Changes to a minibinder against heme-binding protein 2-like

The target is heme-binding protein 2-like, from Clupeoidei.

Target sequence: MTFQGLLAVWTLCLVCVRGWEAPWFCHGNNCPEFTVVHTNEDFEERFYSASHWITVDVAIPNKEEVTKALWTLYYYSKGENEEKANVDLPWPSIILMEGDGDEKHGSVSWPVPPGTHLPKPSNATIKETDIPAGTVYVRSFGGVASEADAYDNVDQLKASLEAAGKSFNPDRFVAAGYDPPLRVINRHNEVWLFAD

Starting binder: NDKLRIDARKPVDFLFQELSDDDLRKMLSIVRENGLDSEDTYSAMYDYLKEKFGDDEINFLFGSDDDADEEDIRMFLRELAKRIMEYFKQ

Here is the predicted structure of the unmutated complex.
């Protein structure tokens, strides 16, 4: 290997290595880790490592059913499991929507950091799911988010990606919350679209 | 064409929907006795919510330890008190 070959490899590594710092909205740790590929005024392109989640499916994704799913996961984390064990799960909580028509599906999930022991749920509706590693397009917004704010941000993200010539799955999105449900100030919210 | 529904409503609306009329009346009496802009009101309302839902539940909803912010909680409780007063306005 020549000195110029070593320099080229080293230069490429420097250009490709963008240090990931835990974002402020992760409250010090435990978020699913990602690398920022590109940021502009409209969206952030992230590469996420594969991640593991506990999930409750929501057949009719309305406020009541999503709320029930959130409480189901919370009570599991507080001992509604076969070990009666506390399971400390980090941010974000996510609502995943996918499909169309009669195959439409929603779910609510919490991330499971690597190495976390998950006791067997007492509630049969709780399952484990995975999000594969890949590129995710993210639009962040602050404040107390309404349902309408979430939809508006998804629509804006789609429009921005179309204008930028980015390919994404239009039938699937995430709404992510990084704060206690009743926190009023300094909220960080996101919507995600997955690259094709 | 179904619109996606996300539980991202304002925090006060979320909690308000989990409270019975009896709960709302009890908290209304706290507000009327101690005043809207009173630390005694916020403390008594917070204690009521902990009694109603449980300490762990309230710590989840508002945050605990480093996630908790006393000023944030006061802002929430003030808005809840205002919403309760509006609900019973004749």
């Amino acid at each position: 290997m020549t000195f110029q070959g070593l320099l080229a490899v080293w230069t490429l590594c420097l250009v490709c290595v963008r240090g990931w710092e835990a974002p402020w909205f992760c409250h010090g740790n435990n978020c699913p880790e990602f690398t920022v590929v590109h940021t502009n005024e409209d969206f952030e392109e992230r590469f996420y490592s594969a991640s593991h989640w506990i999930t409750v499916d929501v057949a009719i994704p309305n406020k009541e059913e999503v709320t029930k799913a959130l409480w189901t996961l919370y009570y599991y984390s507080k001992g509604e499991n076969e070990e009666k064990a506390n399971v400390d799960l980090p941010w974000p909580s996510i609502i995943l929507m996918e499909g169309d028509g009669d195959e439409k599906h929603g779910s609510v999930s919490w991330p499971v950091p690597p190495g976390t022991h998950l006791p067997k749920p007492s509630n049969a509706t709780i399952k484990e799911t995975d999000i594969p590693a890949g590129t995710v397009y993210v639009r962040s917004f602050g404040g107390v988010a309404s349902e309408a704010d979430a939809y508006d941000n998804v629509d804006q993200l789609k429009a921005s990606l179309e204008a930028a010539g980015k390919s994404f799955n239009p039938d699937r999105f995430v709404a992510a919350g990084y704060d206690p449900p009743l926190r009023v100030i300094n909220r960080h919210n996101e919507v995600w679209l997955f690259a094709d | 064409n179904d619109k996606l529904r996300i539980d991202a409503r304002k925090p006060v609306d979320f909690l308000f929907q989990e409270l019975s009329d009896d709960d709302l009346r009890k908290m209304l009496s706290i507000v009327r006795e101690n005043g809207l802009d009173s630390e005694d009101t916020y403390s008594a309302m917070y204690d009521y919510l902990k009694e109603k839902f449980g300490d762990d539940e309230i710590n989840f909803l508002f945050g605990s330890d480093d996630d908790a912010d006393e000023e944030d909680i006061r802002m929430f409780l003030r808005e809840l008190a205002k919403r309760i007063m509006e609900y019973f306005k004749q």

All structures and outcomes here are computed rather than measured, and real binding may differ.

1. Problem: What's the verdict on R5E/K10E in the starting binder? Solution: Favourable, as predicted binding improves. In binder helix 1, K10 rests against target V144. E10 keeps that contact, reaches target S146 and forms a salt bridge with target K63, as binder D13 now does too. An acid probably suits this lysine's surroundings better than another positive charge. Binder position 5 has no lasting contact before or after, but the two changes are not tested apart. This design becomes the parent, the best so far, on which further changes are made.

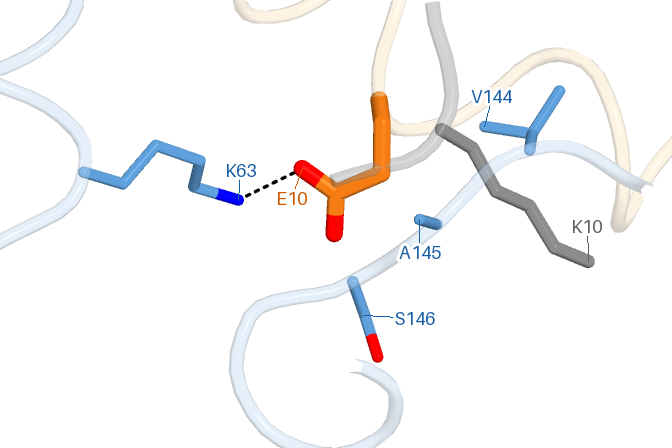
K10E is shown with the old side chain in gray, the new one in orange, and target K63, V144, A145 and S146 in blue. Here and below, any dashes link polar atoms that lie close in one sampled model; a bond that most other predictions lack is treated as absent in the text.

2. Problem: Does D7R/F53W/D56E make this a weaker binder? Solution: Yes, it is predicted to be weaker, and the parent stays. R7 settles against target V144, which D7 only grazes, and E56 trades a faint contact with target Y74 for a salt bridge to target K78. Binder position 53 stays at the fringe. Binder E18 loses its hydrogen bond to target Y75, but the contacts do not clearly explain why the balance is unfavourable.

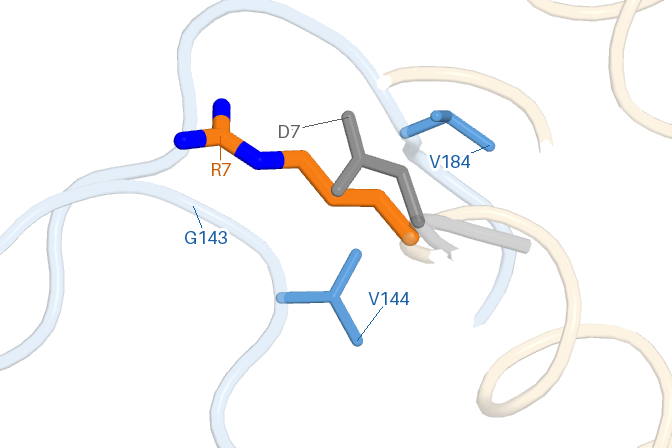
D7R is shown with target G143, V144 and V184.

3. Problem: Does P11R/F62L/F76M leave the target bound more firmly than the parent does? Solution: No, far less firmly in the prediction, so it is dropped. Binder P11 sits against target V144 and L182, whereas R11 lies against L182 and V184. L62 keeps the contact with target L182, but M76 loses it. The binder shifts, and its D13 loses the salt bridge to target K63. A long, charged arginine may fit poorly on this nonpolar loop, though no single change can be blamed.

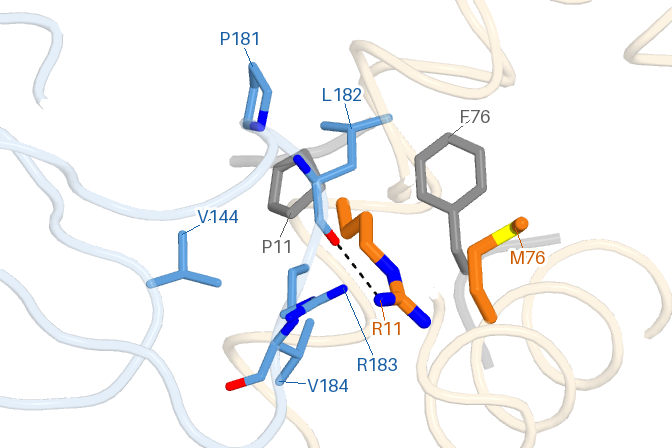
P11R and F76M are shown with target V144 and P181 to V184.

4. Problem: Would L15W be a step backward? Solution: Yes, predicted binding worsens greatly, and L15 is kept. Both side chains reach from helix 1 to target L182, but with tryptophan the binder sits differently. Binder E57 gains contacts with target W71 and Y75, while binder D13 leaves target K63 and binder F14 leaves target T67. The large ring system probably cannot fit without displacing the helix.

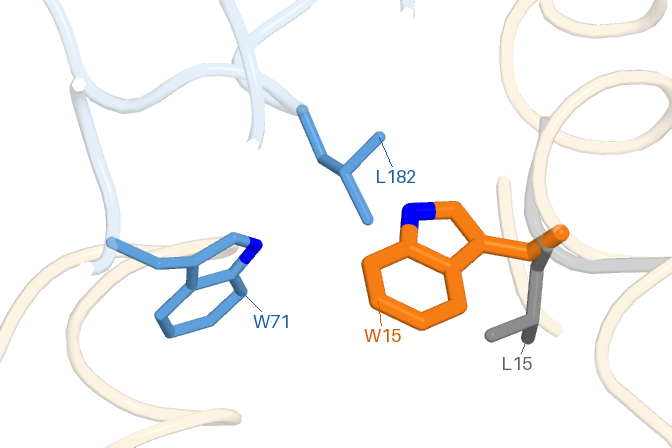
L15W is shown with target W71 and L182, with the old binder laid onto the new pose.

5. Problem: Is L61V a gain or a loss for binding? Solution: A large predicted loss, so the parent stands. In helix 4, L61 nestles against target W71 and L182, and its backbone hydrogen-bonds to that of L182. With valine, the binder cannot be placed reliably on the target. Valine is shorter, branches close to the backbone and is less suited to helices, so it may spoil both the packing and the backbone pairing.

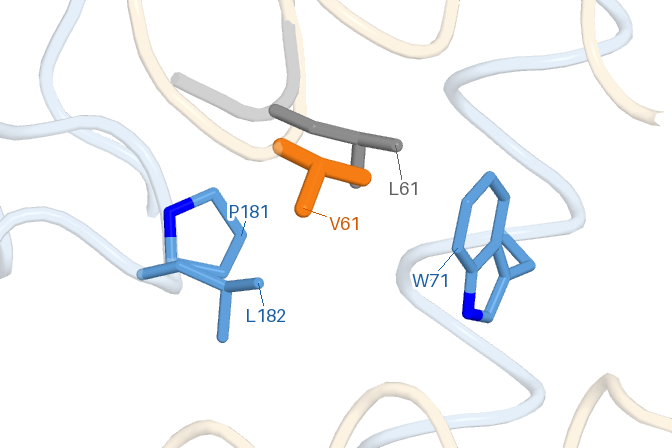
L61V is shown with target W71, P181 and L182.

6. Problem: What's the verdict on Q17Y/L61N/A68D? Solution: Unfavourable, with much weaker predicted binding, and nothing is kept. In the parent, Q17 lies against target E64 and T67 and hydrogen-bonds to the E64 backbone, while A68, in a binder loop, skims target R183. The new design has no dependable binding geometry. Putting polar asparagine in place of L61 is a plausible cause, given the result with valine, but the other changes may contribute.

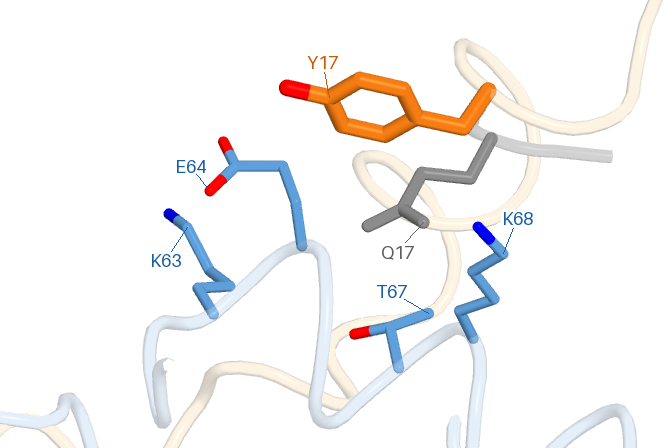
Q17Y is shown with target K63, E64, T67 and K68, with the variant laid onto the parent's pose.

7. Problem: Does D7S/E10D/L61K make this a weaker binder? Solution: Yes, it is expected to be far weaker and is discarded. Its position on the target is uncertain, so only the old contacts offer clues. Aspartate may be too short for the salt bridge that binder E10 makes with target K63, and K61 would bring a charge to target W71 and L182. Binder D7 has only glancing contacts to lose.

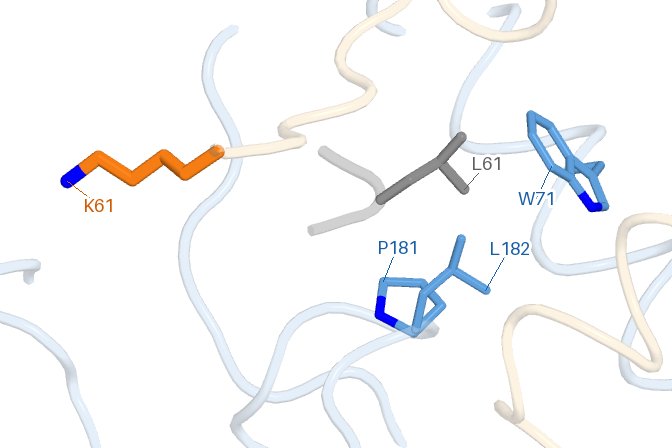
L61K is shown with target W71, P181 and L182, with the variant laid onto the parent's pose.

8. Problem: Does F14Y leave the target bound more firmly than the parent does? Solution: Yes, more firmly as modelled, and this is the new parent. In helix 1, F14 contacts target T67, L70, W71 and P181, whereas Y14 lies against target L182 in a shifted complex. Binder P11 gains target V184, and binder E57 meets target W71 and hydrogen-bonds to target Y75. The added hydroxyl may favour this new seating, which apparently outweighs losing the salt bridge from binder D13 to target K63.

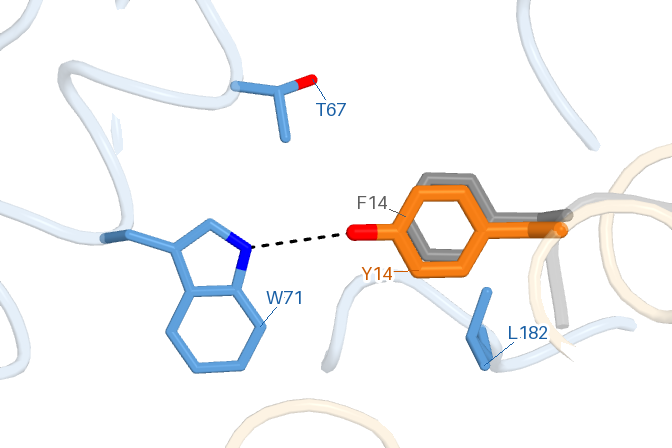
F14Y is shown with target T67, W71 and L182, with the old binder laid onto the new pose.

9. Problem: Would P11A/D13K/L80I be a step backward? Solution: Yes, predicted binding falls sharply, and the parent is retained. No trustworthy arrangement of the complex emerges. Of the three original residues, only P11 holds steady contacts, with target V144, L182 and V184. Alanine may cover that patch too thinly, although the charge reversal at binder position 13 or altered packing in helix 5 could also matter.

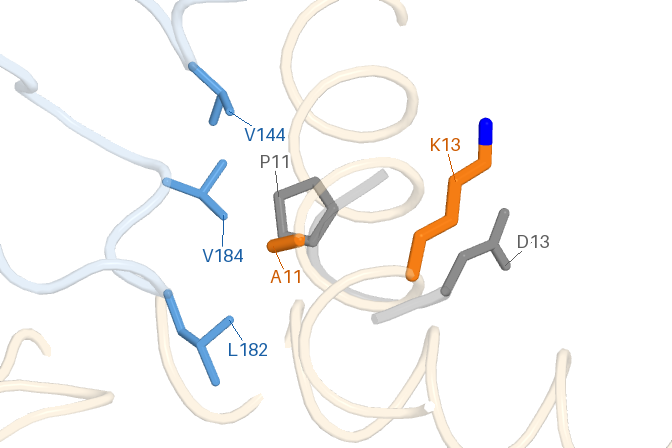
P11A and D13K are shown with target V144, L182 and V184.

10. Problem: Is D7L/L61W/D72A a gain or a loss? Solution: A heavy computed loss, with no reliable placement, so it is set aside. Tryptophan may be too bulky for the space L61 fills beside target W71 and L182. In helix 5, alanine cannot make the hydrogen bonds that D72 forms with the backbone of target V184 and I185. Neither effect is separated from that of the more peripheral D7L.

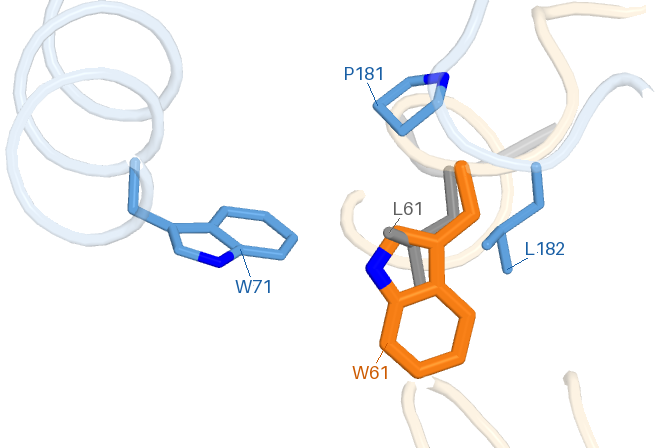
L61W is shown with target W71, P181 and L182.

11. Problem: What's the verdict on Q17M? Solution: Strongly unfavourable for predicted binding, so Q17 stays. In this parent, Q17 of helix 1 has no persistent target contact, and M17 only brushes target K63. Elsewhere, binder P11 loses target V184 and binder E57 loses its hydrogen bond to target Y75, while other contacts form. The local contacts do not explain so large a drop.

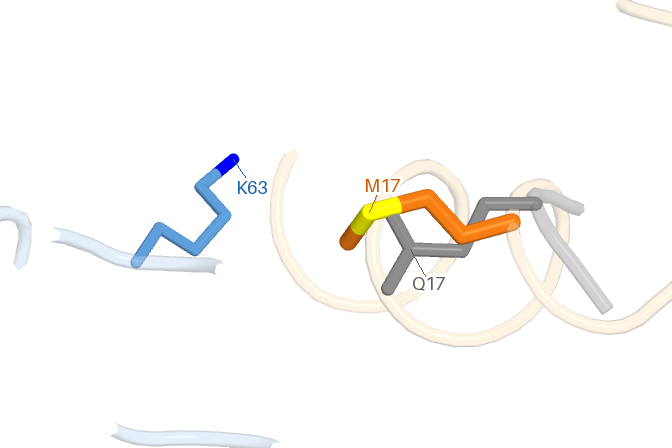
Q17M is shown with target K63, with the old binder laid onto the new pose.

12. Problem: Does Q17M/N59I/F76N make this a weaker binder? Solution: Yes, far weaker by prediction, and it is rejected. How it would sit on the target is unclear. In the parent, N59 hardly reaches target Y74, while F76 presses on target L182, a nonpolar contact that asparagine would probably replace poorly. Since Q17M is already unfavourable alone, this design says little about the other two changes.

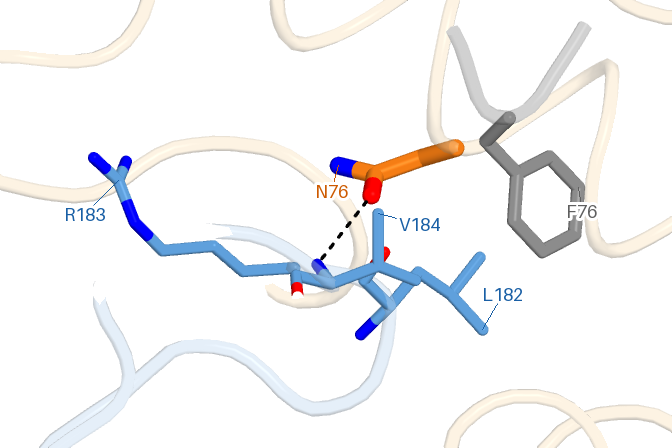
F76N is shown with target L182, R183 and V184.

13. Problem: Does F76N alone leave the target bound more firmly than the parent does? Solution: No, much less firmly as modelled, and F76 is kept. This single change in helix 5 is enough to leave the binder without a convincing position on the target. The phenyl ring probably helps enclose target L182, and it may support the binder's own core as well.

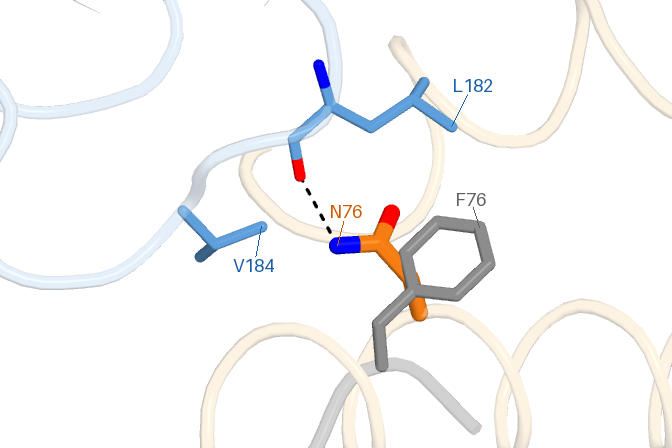
F76N is shown with target L182 and V184.

14. Problem: Would E57M be a step backward? Solution: No, predicted binding more or less stands still, and the parent remains. In helix 4, E57 lies against target W71 and Y75 and hydrogen-bonds to the latter. M57 gives up that bond and lies along target Y74, Y75 and K78. Binder D13 regains its salt bridge to target K63, while binder Y14 loses target L182. The gains and losses appear to cancel.

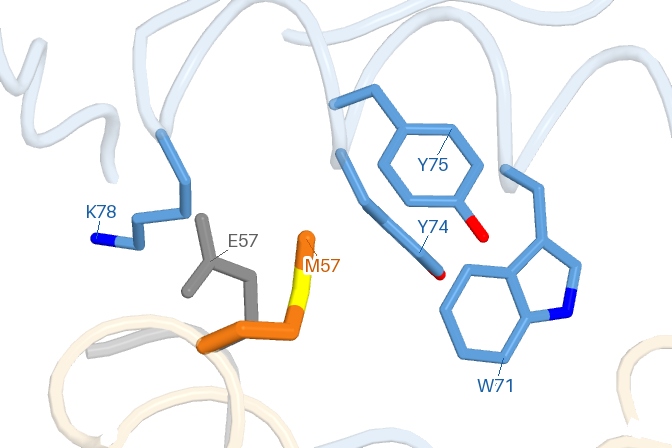
E57M is shown with target W71, Y74, Y75 and K78, with the old binder laid onto the new pose.

15. Problem: Is D40E/F62L/E79L a gain or a loss? Solution: A predicted gain, and it becomes the parent. In helix 4, L62 keeps the contact that F62 has with target L182 and adds a hydrogen bond from its backbone to target R183. L79 lightly touches target V184, where E79 has no steady contact, and binder position 40 stays off the interface. Binder L4 now meets target V184 and I185. The leucines may help the binder close around this loop, but credit belongs to the set. F62L also appears in design 3, so a losing combination need not rule out each of its changes.

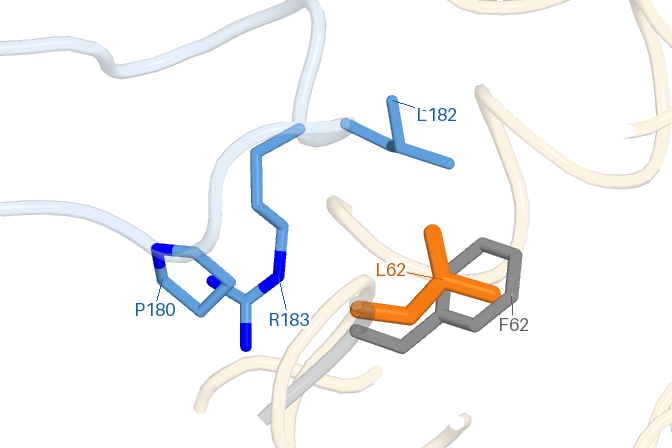
F62L is shown with target P180, L182 and R183.

16. Problem: What's the verdict on P11A/F76N/R83G? Solution: Unfavourable, with far weaker binding expected, so the parent holds. A11 only skims the loop that P11 fits against. N76 leaves target L182 for target R183 and a hydrogen bond to the backbone of target V184. Binder L4 and A8 also lose target V184. New polar contacts seem unable to repay the lost nonpolar packing, and G83, though off the interface, may loosen helix 5.

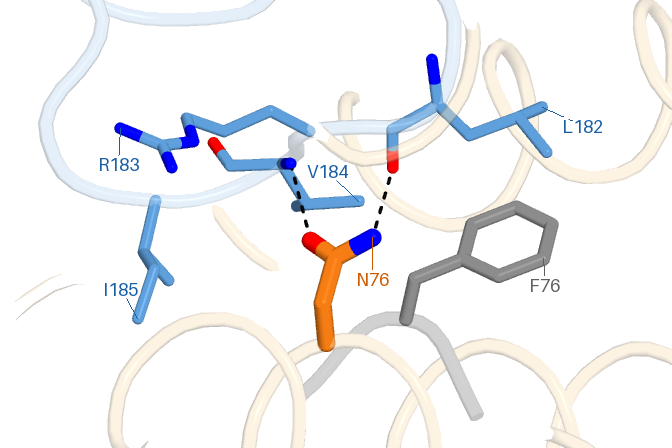
F76N is shown with target L182, R183, V184 and I185.

17. Problem: Does Q17M/A68M/L80I make this a weaker binder? Solution: Yes, predicted binding is much weaker, and the changes are dropped. The design cannot be positioned with confidence, yet none of the three original residues steadily touches the target, so the contacts offer no explanation. The result agrees with that of Q17M alone, without clearing the other changes.

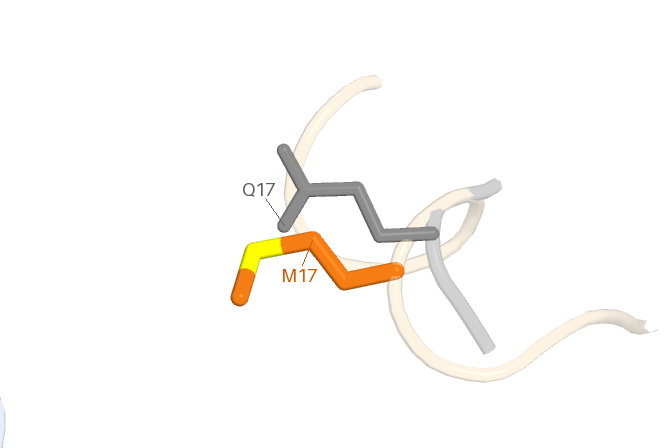
Q17M is shown with the variant laid onto the parent's pose and no target residue near enough to draw.

18. Problem: Does E57K/E71D/L79V leave the target bound more firmly than the parent does? Solution: No, far less firmly in the prediction, so it is not adopted. Like E57, K57 contacts target W71 and hydrogen-bonds to target Y75, while binder position 71 remains marginal, near target I185. V79 loses the light touch on target V184, binder L4 and A8 also leave V184, and binder E10 no longer rests against target K63. Looser packing around the loop may be responsible, but no change is isolated.

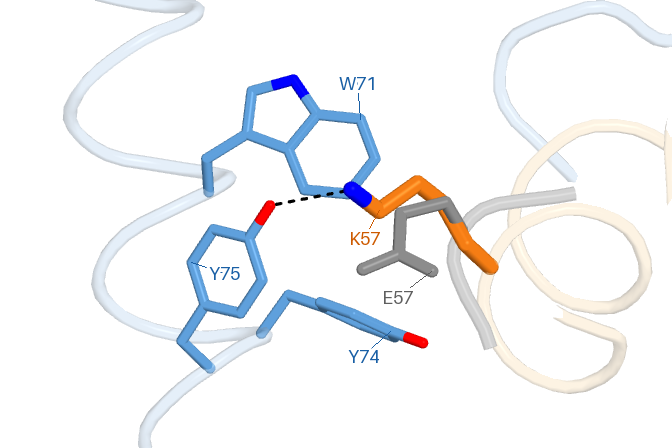
E57K is shown with target W71, Y74 and Y75.

The best design overall is design 15, which carries R5E/K10E/F14Y/D40E/F62L/E79L and is predicted to bind far better than the starting binder, with a confidently modelled interface.

Final sequence: NDKLEIDAREPVDYLFQELSDDDLRKMLSIVRENGLDSEETYSAMYDYLKEKFGDDEINFLLGSDDDADEEDIRMFLRLLAKRIMEYFKQ

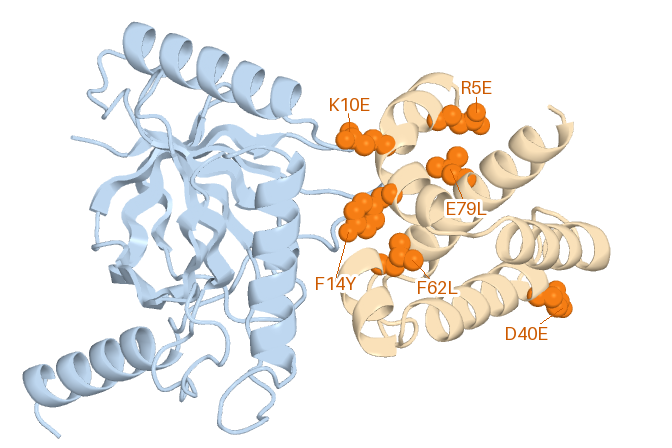
The whole final complex is shown with the target in pale blue, the binder in pale orange and the side chains that differ from the start as orange spheres.

The predictions favour a binder that surrounds target L182 with closely fitted, largely nonpolar side chains, here P11, Y14, L15, L61, L62 and F76. Single changes support leucine at binder positions 15 and 61, phenylalanine at 76, and tyrosine at 14, which in the final complex hydrogen-bonds to target W71. Binder L4, A8 and M75 extend this cover over target V184, while binder F60 lies against target W71, Y74 and P181.

Around that centre, the predictions favour acids facing the target's basic residues: binder E10 at target K63, and binder D69 and D72 at target R183. Binder position 57, beside target Y75, accepts glutamate or methionine about equally. The single changes to avoid are tryptophan at binder position 15, valine at 61, asparagine at 76 and, for unclear reasons, methionine at 17. Every design that replaces binder P11, L61 or F76 is predicted to bind far worse, although P11 is only ever changed alongside other residues.